# Fitting a nanobody to a YceI-like domain

This site poses a problem of mixed chemistry. Oily and aromatic side chains, mostly on strands, lie alongside an arginine and a partly polar loop. A binder has to cover the oily surface closely while finding partners for any polar groups it buries.

The target is a lipid/polyisoprenoid-binding YceI-like domain-containing protein from Psychroflexus, and the binder is a nanobody. Every structure and effect described here is computed rather than measured.

Target sequence: MLSAFSKLAYRTINLEIKDKSKISIKGTSNVNSFECFYENHIELKNKRIELLANNNNFKLVNAMLHLKANAFDCGGKRINSDFKNLLKTEQFPQINIKVKSITQQQNTYFANVDVEIAGQTKAYQFKVLSPDQFHYTSDLIINISDFELESPKKLMGLIKVDELIDINFDLFVSLN

Starting nanobody: EVQLVESGGGLVQAGGSLRLSCVASGIPVALSVLAWYRQPPGNERDWVATIGLLSTKYADSVKGRFTVSRDNAKNTLYLQMNSLEPEDTATYYCWDKLDKIWGQGTLVTVSS

The two are predicted to dock like this:
């Protein structure tokens, strides 16, 4: 009998997201594309993260990003206002991203997360790349209708925003 | 207490192969960022390879010849060295980046 049954690999770390990290939300319309950048420091709710390893799975406990929904800048006053109205930021001021696990399938790593936007929570799985130690990148494609949100059909006239949006993560971290 | 103990060094002829081991205690290698360094006689320590949580990286001088891996059940880091050259002669060290701990080293001598 393998003695590995007696315990899982376990470690507690202090995780910080460095200031050069970026989160953006990209969207398209029938006429152009836009990109909104998160302008605040990216912080975890708790710096103290518990990591567990079980075969090809890394489970994370307490790994949650709290993003201020009104801290995204889309490059213009009107589009920023439209973005805030779309996400209902006055009623739901936070976007929460809980990282539950990272799993390996063949040669590819996937993050398993719960995303909360505008009071709705949905689970997603998406590819994670690590170009260098402590540097992680990913793109998460979401449909805004998953969060009971509608594409803007506003004063921009005939412009219709695609329901699919891309949340890009470019994270540099320190572990202590 | 975190401790790293290297073994597997020895005398090998050029073109040969050797596998080094680094047995860890006090940390799980599965959740560590570990590296191999080497110190040629009379020289400074040079980086060889790093195995992180989601990535592995090699120095250009060893790429394609050396492979780093780990065995989580044995809590051991490995360095498989193939196509050895006399220039690979060095004391090889295991390093834990998160805890800043060095092993004691194991000597590899590659003869022509």

Numbering is sequential along each chain, without an antibody scheme. At the start, binder Leu31 in the CDR1 loop lies across target Ala9, Tyr10, Arg11, Leu51, Leu52, Ala53 and Phe58. CDR2 reaches both a hydrophobic patch around target Phe58 and the loop carrying target Gln133. In CDR3, Asp99 forms a salt bridge with target Arg11. Each round changes the binder and compares it with the current lead, the best design so far.

## CDR2 and the hydrophobic patch

Problem 1. Only variants predicted to bind better go forward. Does Leu53Phe qualify?

Solution. It qualifies; predicted binding goes up. In CDR2, Leu53 only grazes target Phe58, Tyr109 and Leu175, whereas Phe53 rests against target Leu51, Phe58 and Leu175. The larger ring probably fills oily space that leucine leaves open. This variant becomes the current lead.

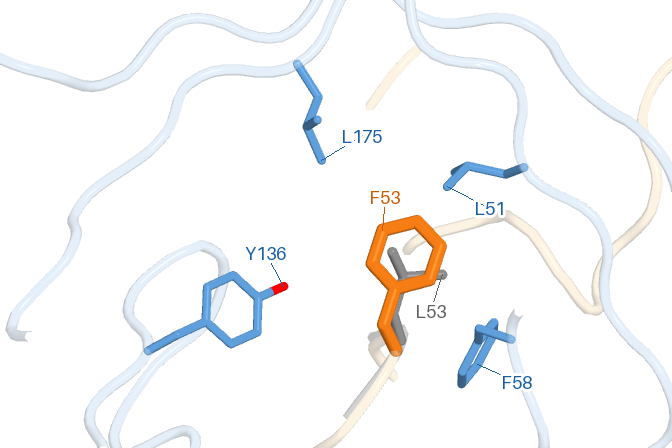
Leu53Phe beside target Leu51, Phe58 and Leu175, with the old side chain gray, the new one orange and target residues blue. Dashes in these pictures mark polar contacts in a single prediction; the discussion ignores those that don't recur across predictions.

Problem 2. Does Leu54Ile reduce the binder's predicted affinity?

Solution. No, it leaves it about as is. Leu54 in CDR2 nestles against target Phe58, Ile102, Tyr109 and Tyr136. Isoleucine keeps both tyrosines and trades the others for target Ser130, apparently an even exchange between side chains of equal size. The lead keeps leucine.

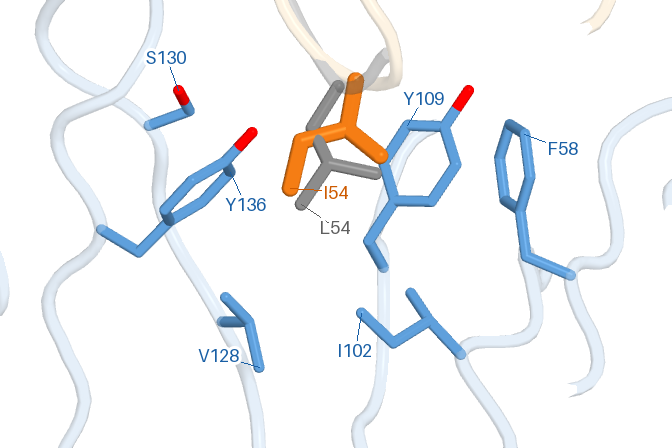
Leu54Ile among target Phe58, Ile102, Tyr109, Ser130 and Tyr136.

Problem 3. Is modelled binding impaired by Gly52Asp + Leu54Ile + Thr56Ile, all in CDR2?

Solution. Yes, impaired, and the lead stands. Asp52 hydrogen-bonds to target Gln133, which glycine only brushes. Ile54 shifts toward target Val128 and Ser130, position 56 has no lasting contact either way, and binder Leu98 loses target Phe134. Since Leu54Ile alone is neutral, the new charge is a suspect, but this round cannot isolate it.

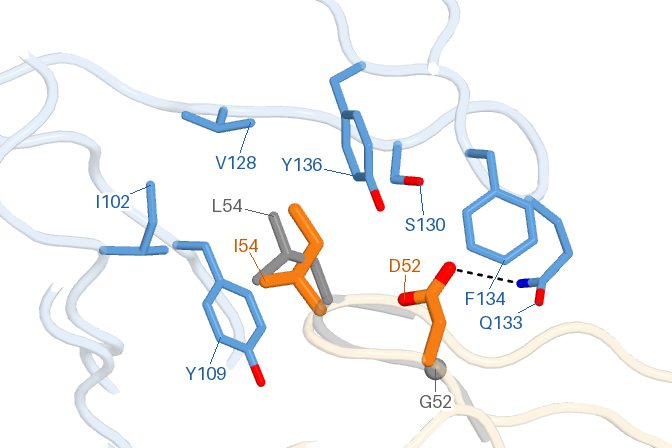
Leu54Ile and Gly52Asp near target Tyr109, Val128, Gln133 and Tyr136.

Problem 4. Is predicted binding better after Ser32Thr + Phe53Val, or not?

Solution. Not better; it is far worse. In the lead, Ser32 of CDR1 lightly touches target Arg11, and Phe53 covers target Leu51, Phe58 and Leu175. The variant has no reliable pose from which to read contacts. Valine may be too short for the patch, though the threonine could also contribute.

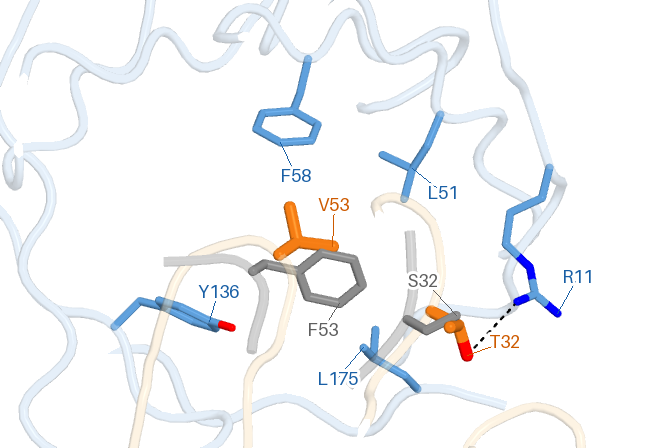
Phe53Val and Ser32Thr with target Arg11, Leu51, Phe58 and Leu175.

## The rim of the site

Problem 5. Does Thr56Ile + Lys57Ser + Lys97Leu help or hurt predicted binding?

Solution. It helps, and all three changes carry forward. Ile56 and Leu97 (in CDR3) graze target Gln133 and Phe134 respectively, where their predecessors have no steady partner. Lys57, salt-bridged to target Asp132 in the starting model, only skims target Pro131 to Gln133 in the lead; Ser57 just touches Gln133. Such faint contacts explain little. Shedding two poorly paired charges may help, but no single change can take the credit.

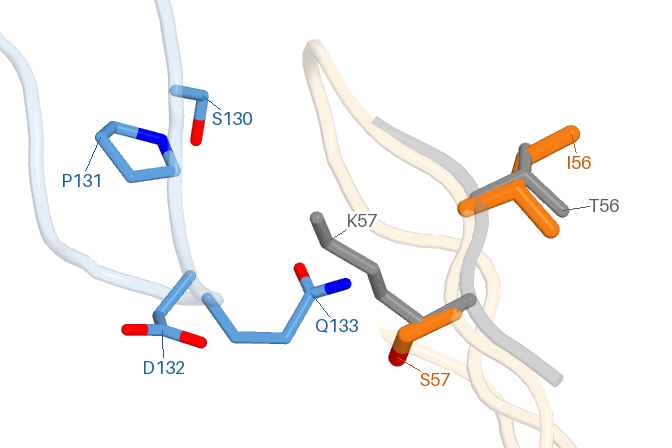
Lys57Ser and Thr56Ile beside target Ser130, Pro131, Asp132 and Gln133.

Problem 6. Does the Ala30Thr variant lose or gain predicted affinity relative to the current lead?

Solution. Neither, so alanine stays. This CDR1 residue brushes target Ala9, Ala53 and Phe58 as alanine, and Ala53, Asn55 and Phe58 as threonine. Elsewhere, binder Ile27 gains contact with target Arg11 and binder Ser57 a hydrogen bond to target Gln133, without evident benefit. Position 30 seems too peripheral for so modest a change to matter.

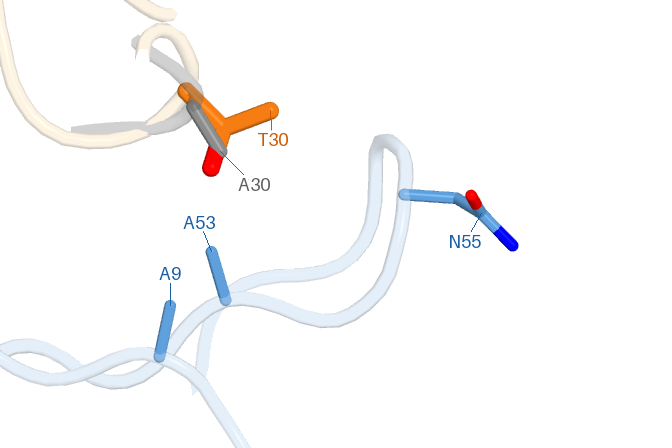
Ala30Thr near target Ala9, Ala53 and Asn55.

Problem 7. A variant needs better predicted binding to advance. Does Gly52Asp + Leu54Ile qualify?

Solution. It doesn't; predicted binding falls steeply. Asp52 hydrogen-bonds to target Tyr136, while position 54 gives up target Ile102 and Tyr109 for Val128, keeping Tyr136. The binder shifts on the target, and its Ser55 loses both side-chain and backbone hydrogen bonds to target Gln133. The new bond seems poor compensation.

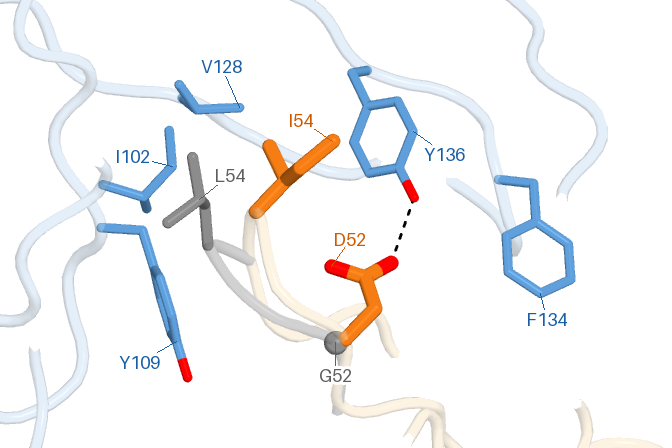
Leu54Ile and Gly52Asp near target Tyr109, Val128 and Tyr136, with the old binder laid onto the new pose.

## Around target Arg11 and Gln133

Problem 8. Does Ile27Leu + Pro28Glu + Leu31Tyr, all in CDR1, reduce predicted affinity?

Solution. Yes, it reduces it greatly. Position 27 loses its light touch on target Arg11, and position 28 no longer rests on target Ala9. Tyr31 keeps most of leucine's contacts and adds hydrogen bonds to the backbone of target Ala9 and Ala53, but loses Phe58. Lost nonpolar packing or the loss of proline's rigidity could be responsible; the changes cannot be separated.

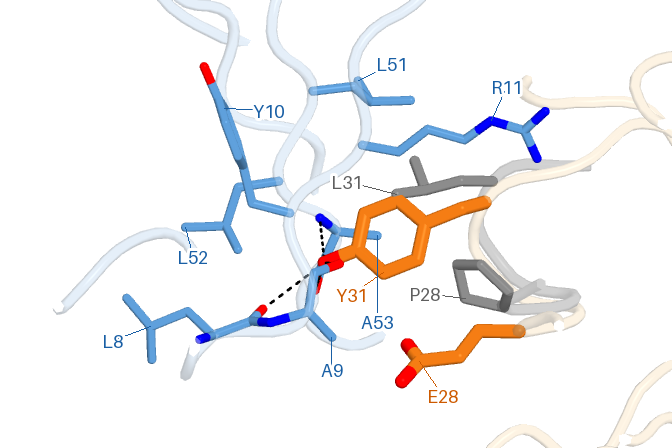
Leu31Tyr and Pro28Glu against target Ala9, Tyr10, Arg11, Leu51 and Ala53.

Problem 9. Is modelled binding impaired by Gly52Asp alone?

Solution. Yes, severely. In place of glycine's slight contact with target Gln133, aspartate hydrogen-bonds to target Tyr136, and binder Ser55 again loses its bonds to Gln133. This change is therefore enough to do the damage by itself. A charged side chain probably crowds the spot and is costly to strip of water, whichever partner it finds.

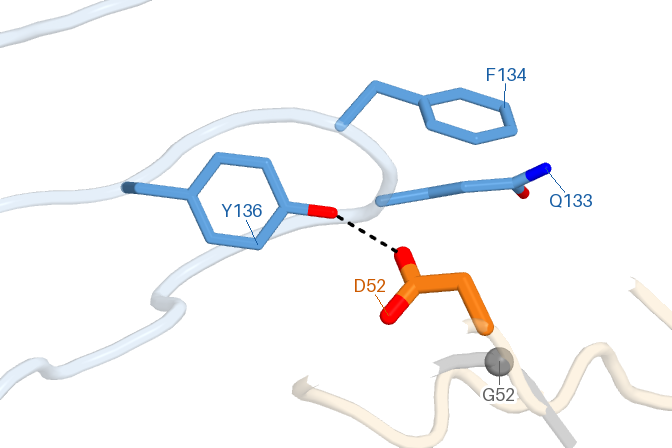
Gly52Asp beside target Gln133, Phe134 and Tyr136.

Problem 10. Is predicted binding better after Phe53Tyr + Asp99Thr, or not?

Solution. No, it is much worse. Tyr53 keeps target Leu51 and Leu175 but loses Phe58. Thr99 cannot form a salt bridge and merely grazes target Arg11. Binder Asp96 takes over the bridge, and binder Ile27 and Pro28 close on the arginine, but binder Leu31 loses its backbone hydrogen bond to it. Either a hydroxyl in the oily patch or this rearrangement could be costly.

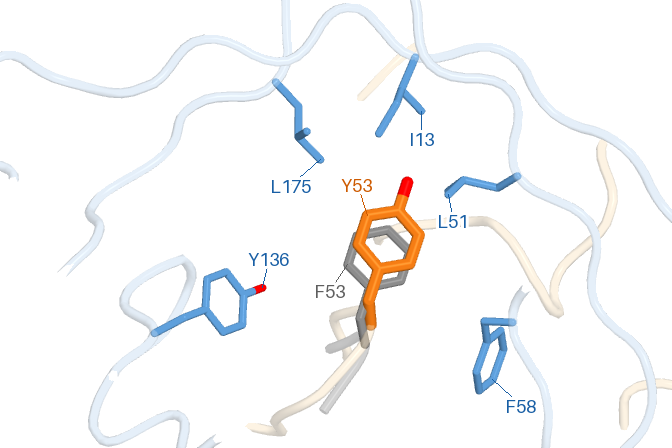
Phe53Tyr among target Leu51, Phe58, Tyr136 and Leu175.

Problem 11. Does Asp99Tyr help or hurt predicted binding?

Solution. It hurts badly. Asp99 pairs with target Arg11 in the lead, and with tyrosine the model finds no dependable pose. Both replacements tried here remove the negative charge, which suggests that the salt bridge matters, although tyrosine's bulk may add to the loss.

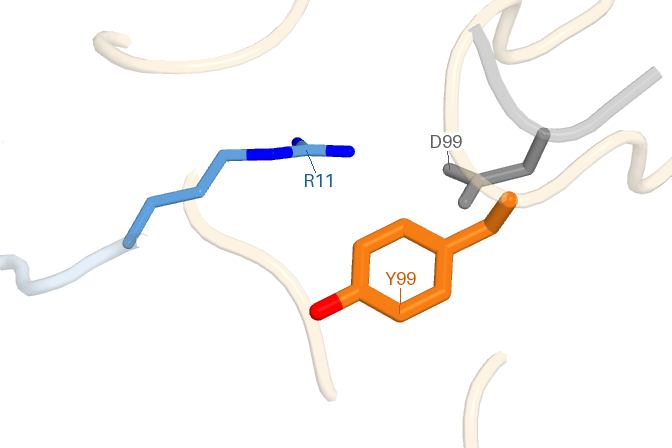
Asp99Tyr next to target Arg11.

## CDR2 between the strands and the target loop

Problem 12. Does the Leu54Tyr variant lose or gain predicted affinity against the current lead?

Solution. It loses a great deal. Leu54 sits against target Ile102, Tyr109 and Tyr136, while the variant's placement is too uncertain to assign contacts. A space that accepts leucine or isoleucine may be unable to hold a long, rigid ring with a polar tip.

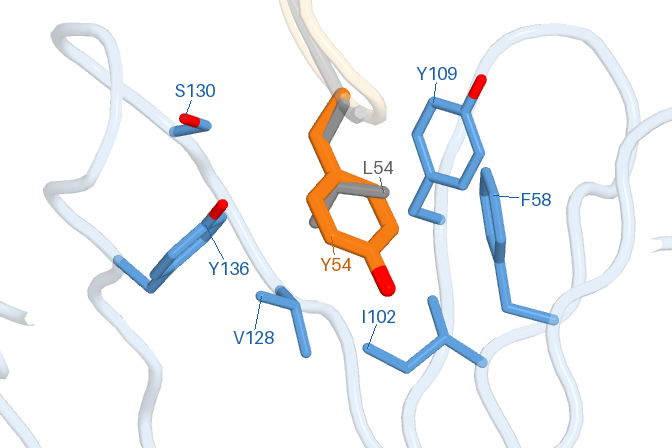
Leu54Tyr near target Ile102, Tyr109 and Tyr136, with the variant laid onto the earlier design's pose.

Problem 13. Only a predicted gain earns a variant its place. Does Val33Ser + Leu54Phe qualify?

Solution. It doesn't; predicted binding drops sharply. In CDR1, Ser33 hardly reaches target Phe134, which valine packs against. Phe54 gains target Phe58 but loses Tyr136. Binder Ile56 picks up target Asn107, while binder Ser55 loses its hydrogen bonds to target Ser130 and Gln133. The ring may displace CDR2, but the weakened contact at position 33 could matter too.

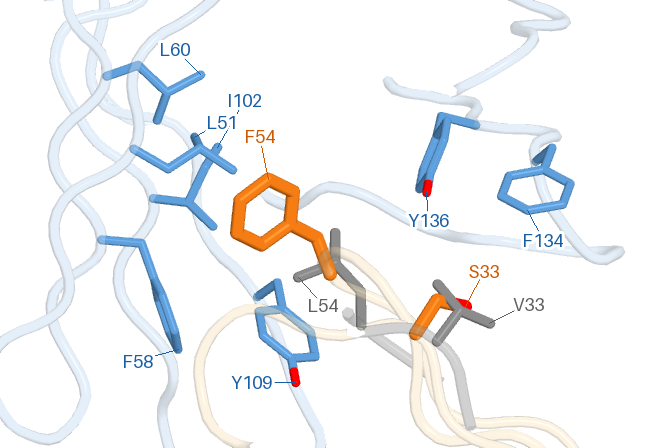
Leu54Phe and Val33Ser with target Phe58, Ile102, Tyr109, Phe134 and Tyr136.

Problem 14. Does Ser55Thr + Ser57Thr reduce predicted affinity?

Solution. No, it raises it, and the pair enters the lead. Thr55 gives up serine's side-chain hydrogen bonds to target Ser130 and Gln133, but packs against both and keeps the backbone bond to Gln133. Thr57 both hydrogen-bonds to and presses against that glutamine, which Ser57 only brushes. Binder Thr50 adds a backbone bond to it. The extra methyl groups plausibly tighten the fit, though their separate shares are unknown.

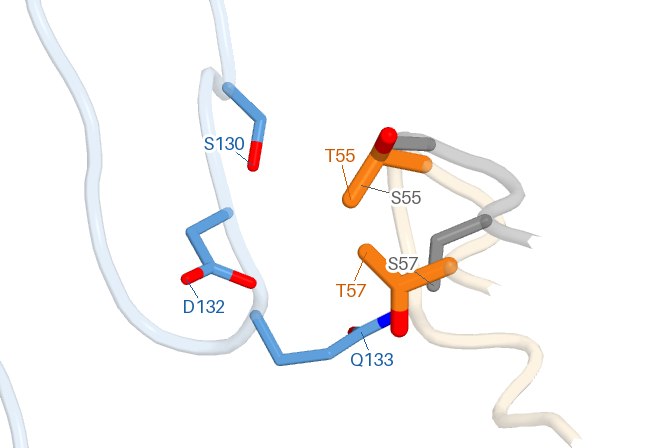
Ser55Thr and Ser57Thr beside target Ser130, Asp132 and Gln133.

Problem 15. With these threonines in place, is modelled binding impaired by Gly52Asp?

Solution. Yes, heavily. Asp52 again bonds to target Tyr136, where glycine just touches Gln133. Binder Thr50 and Thr55 lose their backbone hydrogen bonds to target Gln133, and binder Leu31 loses target Phe58. One added bond appears to cost several established contacts.

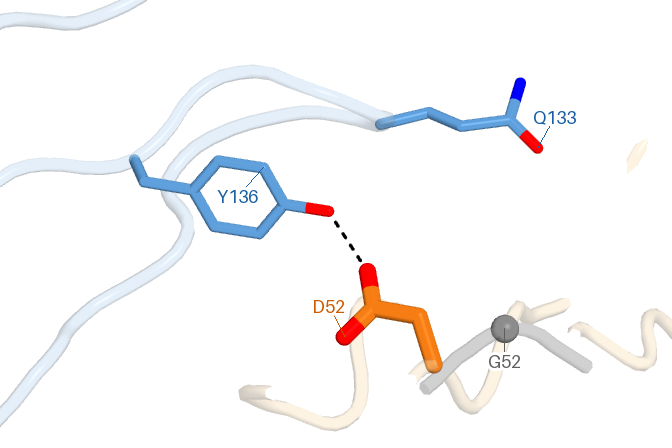
Gly52Asp near target Gln133 and Tyr136.

Problem 16. Is predicted binding better after Leu54Ile + Thr57Ser, or not?

Solution. Not better; it is worse. Position 54 trades target Phe58 for Ser130, and Ser57 retains only a faint contact with target Gln133. Binder Thr55 gains a hydrogen bond to Ser130 but stops packing against Gln133, and binder Thr50 loses its backbone bond there. Because Leu54Ile is neutral in round 2, the looser hold on the glutamine is the likelier cause.

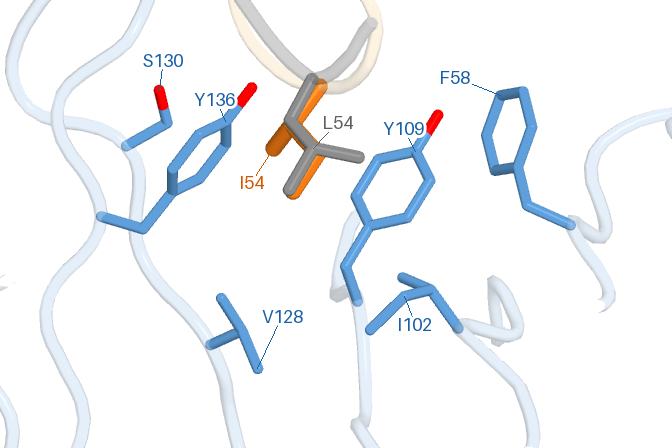
Leu54Ile among target Phe58, Tyr109, Ser130 and Tyr136.

Problem 17. Does Ala30Thr + Leu54Ile help or hurt predicted binding?

Solution. Neither, and the lead stands. Thr30 adds light contacts with target Asn55 and Asn56, and Ile54 again trades target Phe58 for Ser130. Binder Arg70 gains a hydrogen bond to target Asn56, while binder Leu31 loses target Phe58. Isoleucine is tolerated here with Thr57 present, supporting the idea that round 16 suffers from the serine.

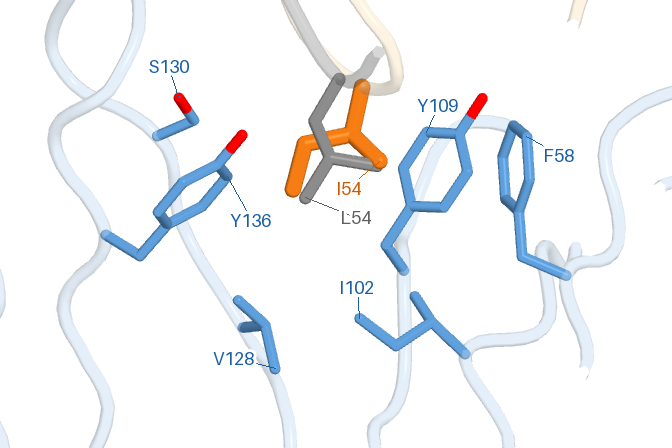
Leu54Ile with target Phe58, Ile102, Tyr109, Ser130 and Tyr136.

Problem 18. Does the Ile51Leu + Leu54Tyr variant lose or gain predicted affinity?

Solution. It loses heavily. In the lead's CDR2, Ile51 grazes target Gln133 and Leu54 lies against target Phe58, Tyr109 and Tyr136. The variant cannot be placed with confidence. Leu54Tyr alone behaves the same way, so it could account for the result, and little is learned about position 51.

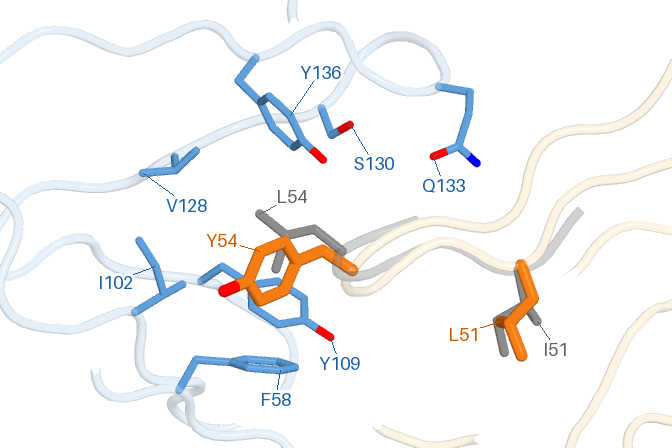
Leu54Tyr and Ile51Leu near target Phe58, Tyr109, Gln133 and Tyr136.

## The whole interface

The best design is the lead from round 14, which differs from the start by Leu53Phe + Ser55Thr + Thr56Ile + Lys57Thr + Lys97Leu. It is predicted to bind far better than the starting nanobody, with a confidently modelled interface.

Final nanobody: EVQLVESGGGLVQAGGSLRLSCVASGIPVALSVLAWYRQPPGNERDWVATIGFLTITYADSVKGRFTVSRDNAKNTLYLQMNSLEPEDTATYYCWDLLDKIWGQGTLVTVSS

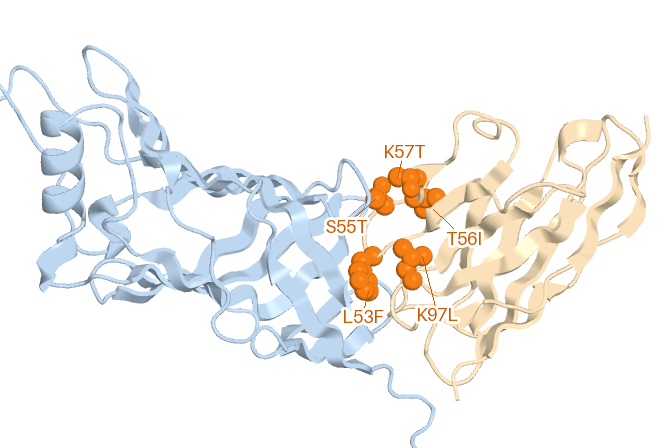
The whole final complex, with the target pale blue, the binder pale orange and the side chains that differ from the start as orange spheres.

## What this target wants

On the hydrophobic patch, the predictions favor phenylalanine at binder position 53, covering target Leu51, Phe58 and Leu175. Position 54 suits leucine or isoleucine against target Tyr109 and Tyr136.

At target Gln133, they favor small side chains that can both pack and hydrogen-bond: threonines at binder positions 55 and 57, supported by Thr50, with glycine retained at 52. At target Arg11, they favor keeping binder Asp99 and its salt bridge.

Binder Pro28 and Leu31 cover the target surface around Ala9, Leu98 meets target Arg11 and Leu175, and Val33 and Leu97 meet target Phe134. These nonpolar contacts are worth preserving, though none is tested alone. Binder position 30 accepts alanine or threonine.

The clearest changes to avoid are aspartate at 52 and tyrosine at 54 or 99. Valine or tyrosine at 53 and phenylalanine at 54 fare poorly too, but are seen only in combinations. Overall, the predictions favor close packing that preserves the backbone hydrogen bonds to target Arg11 and Gln133 over new polar contacts made at their expense.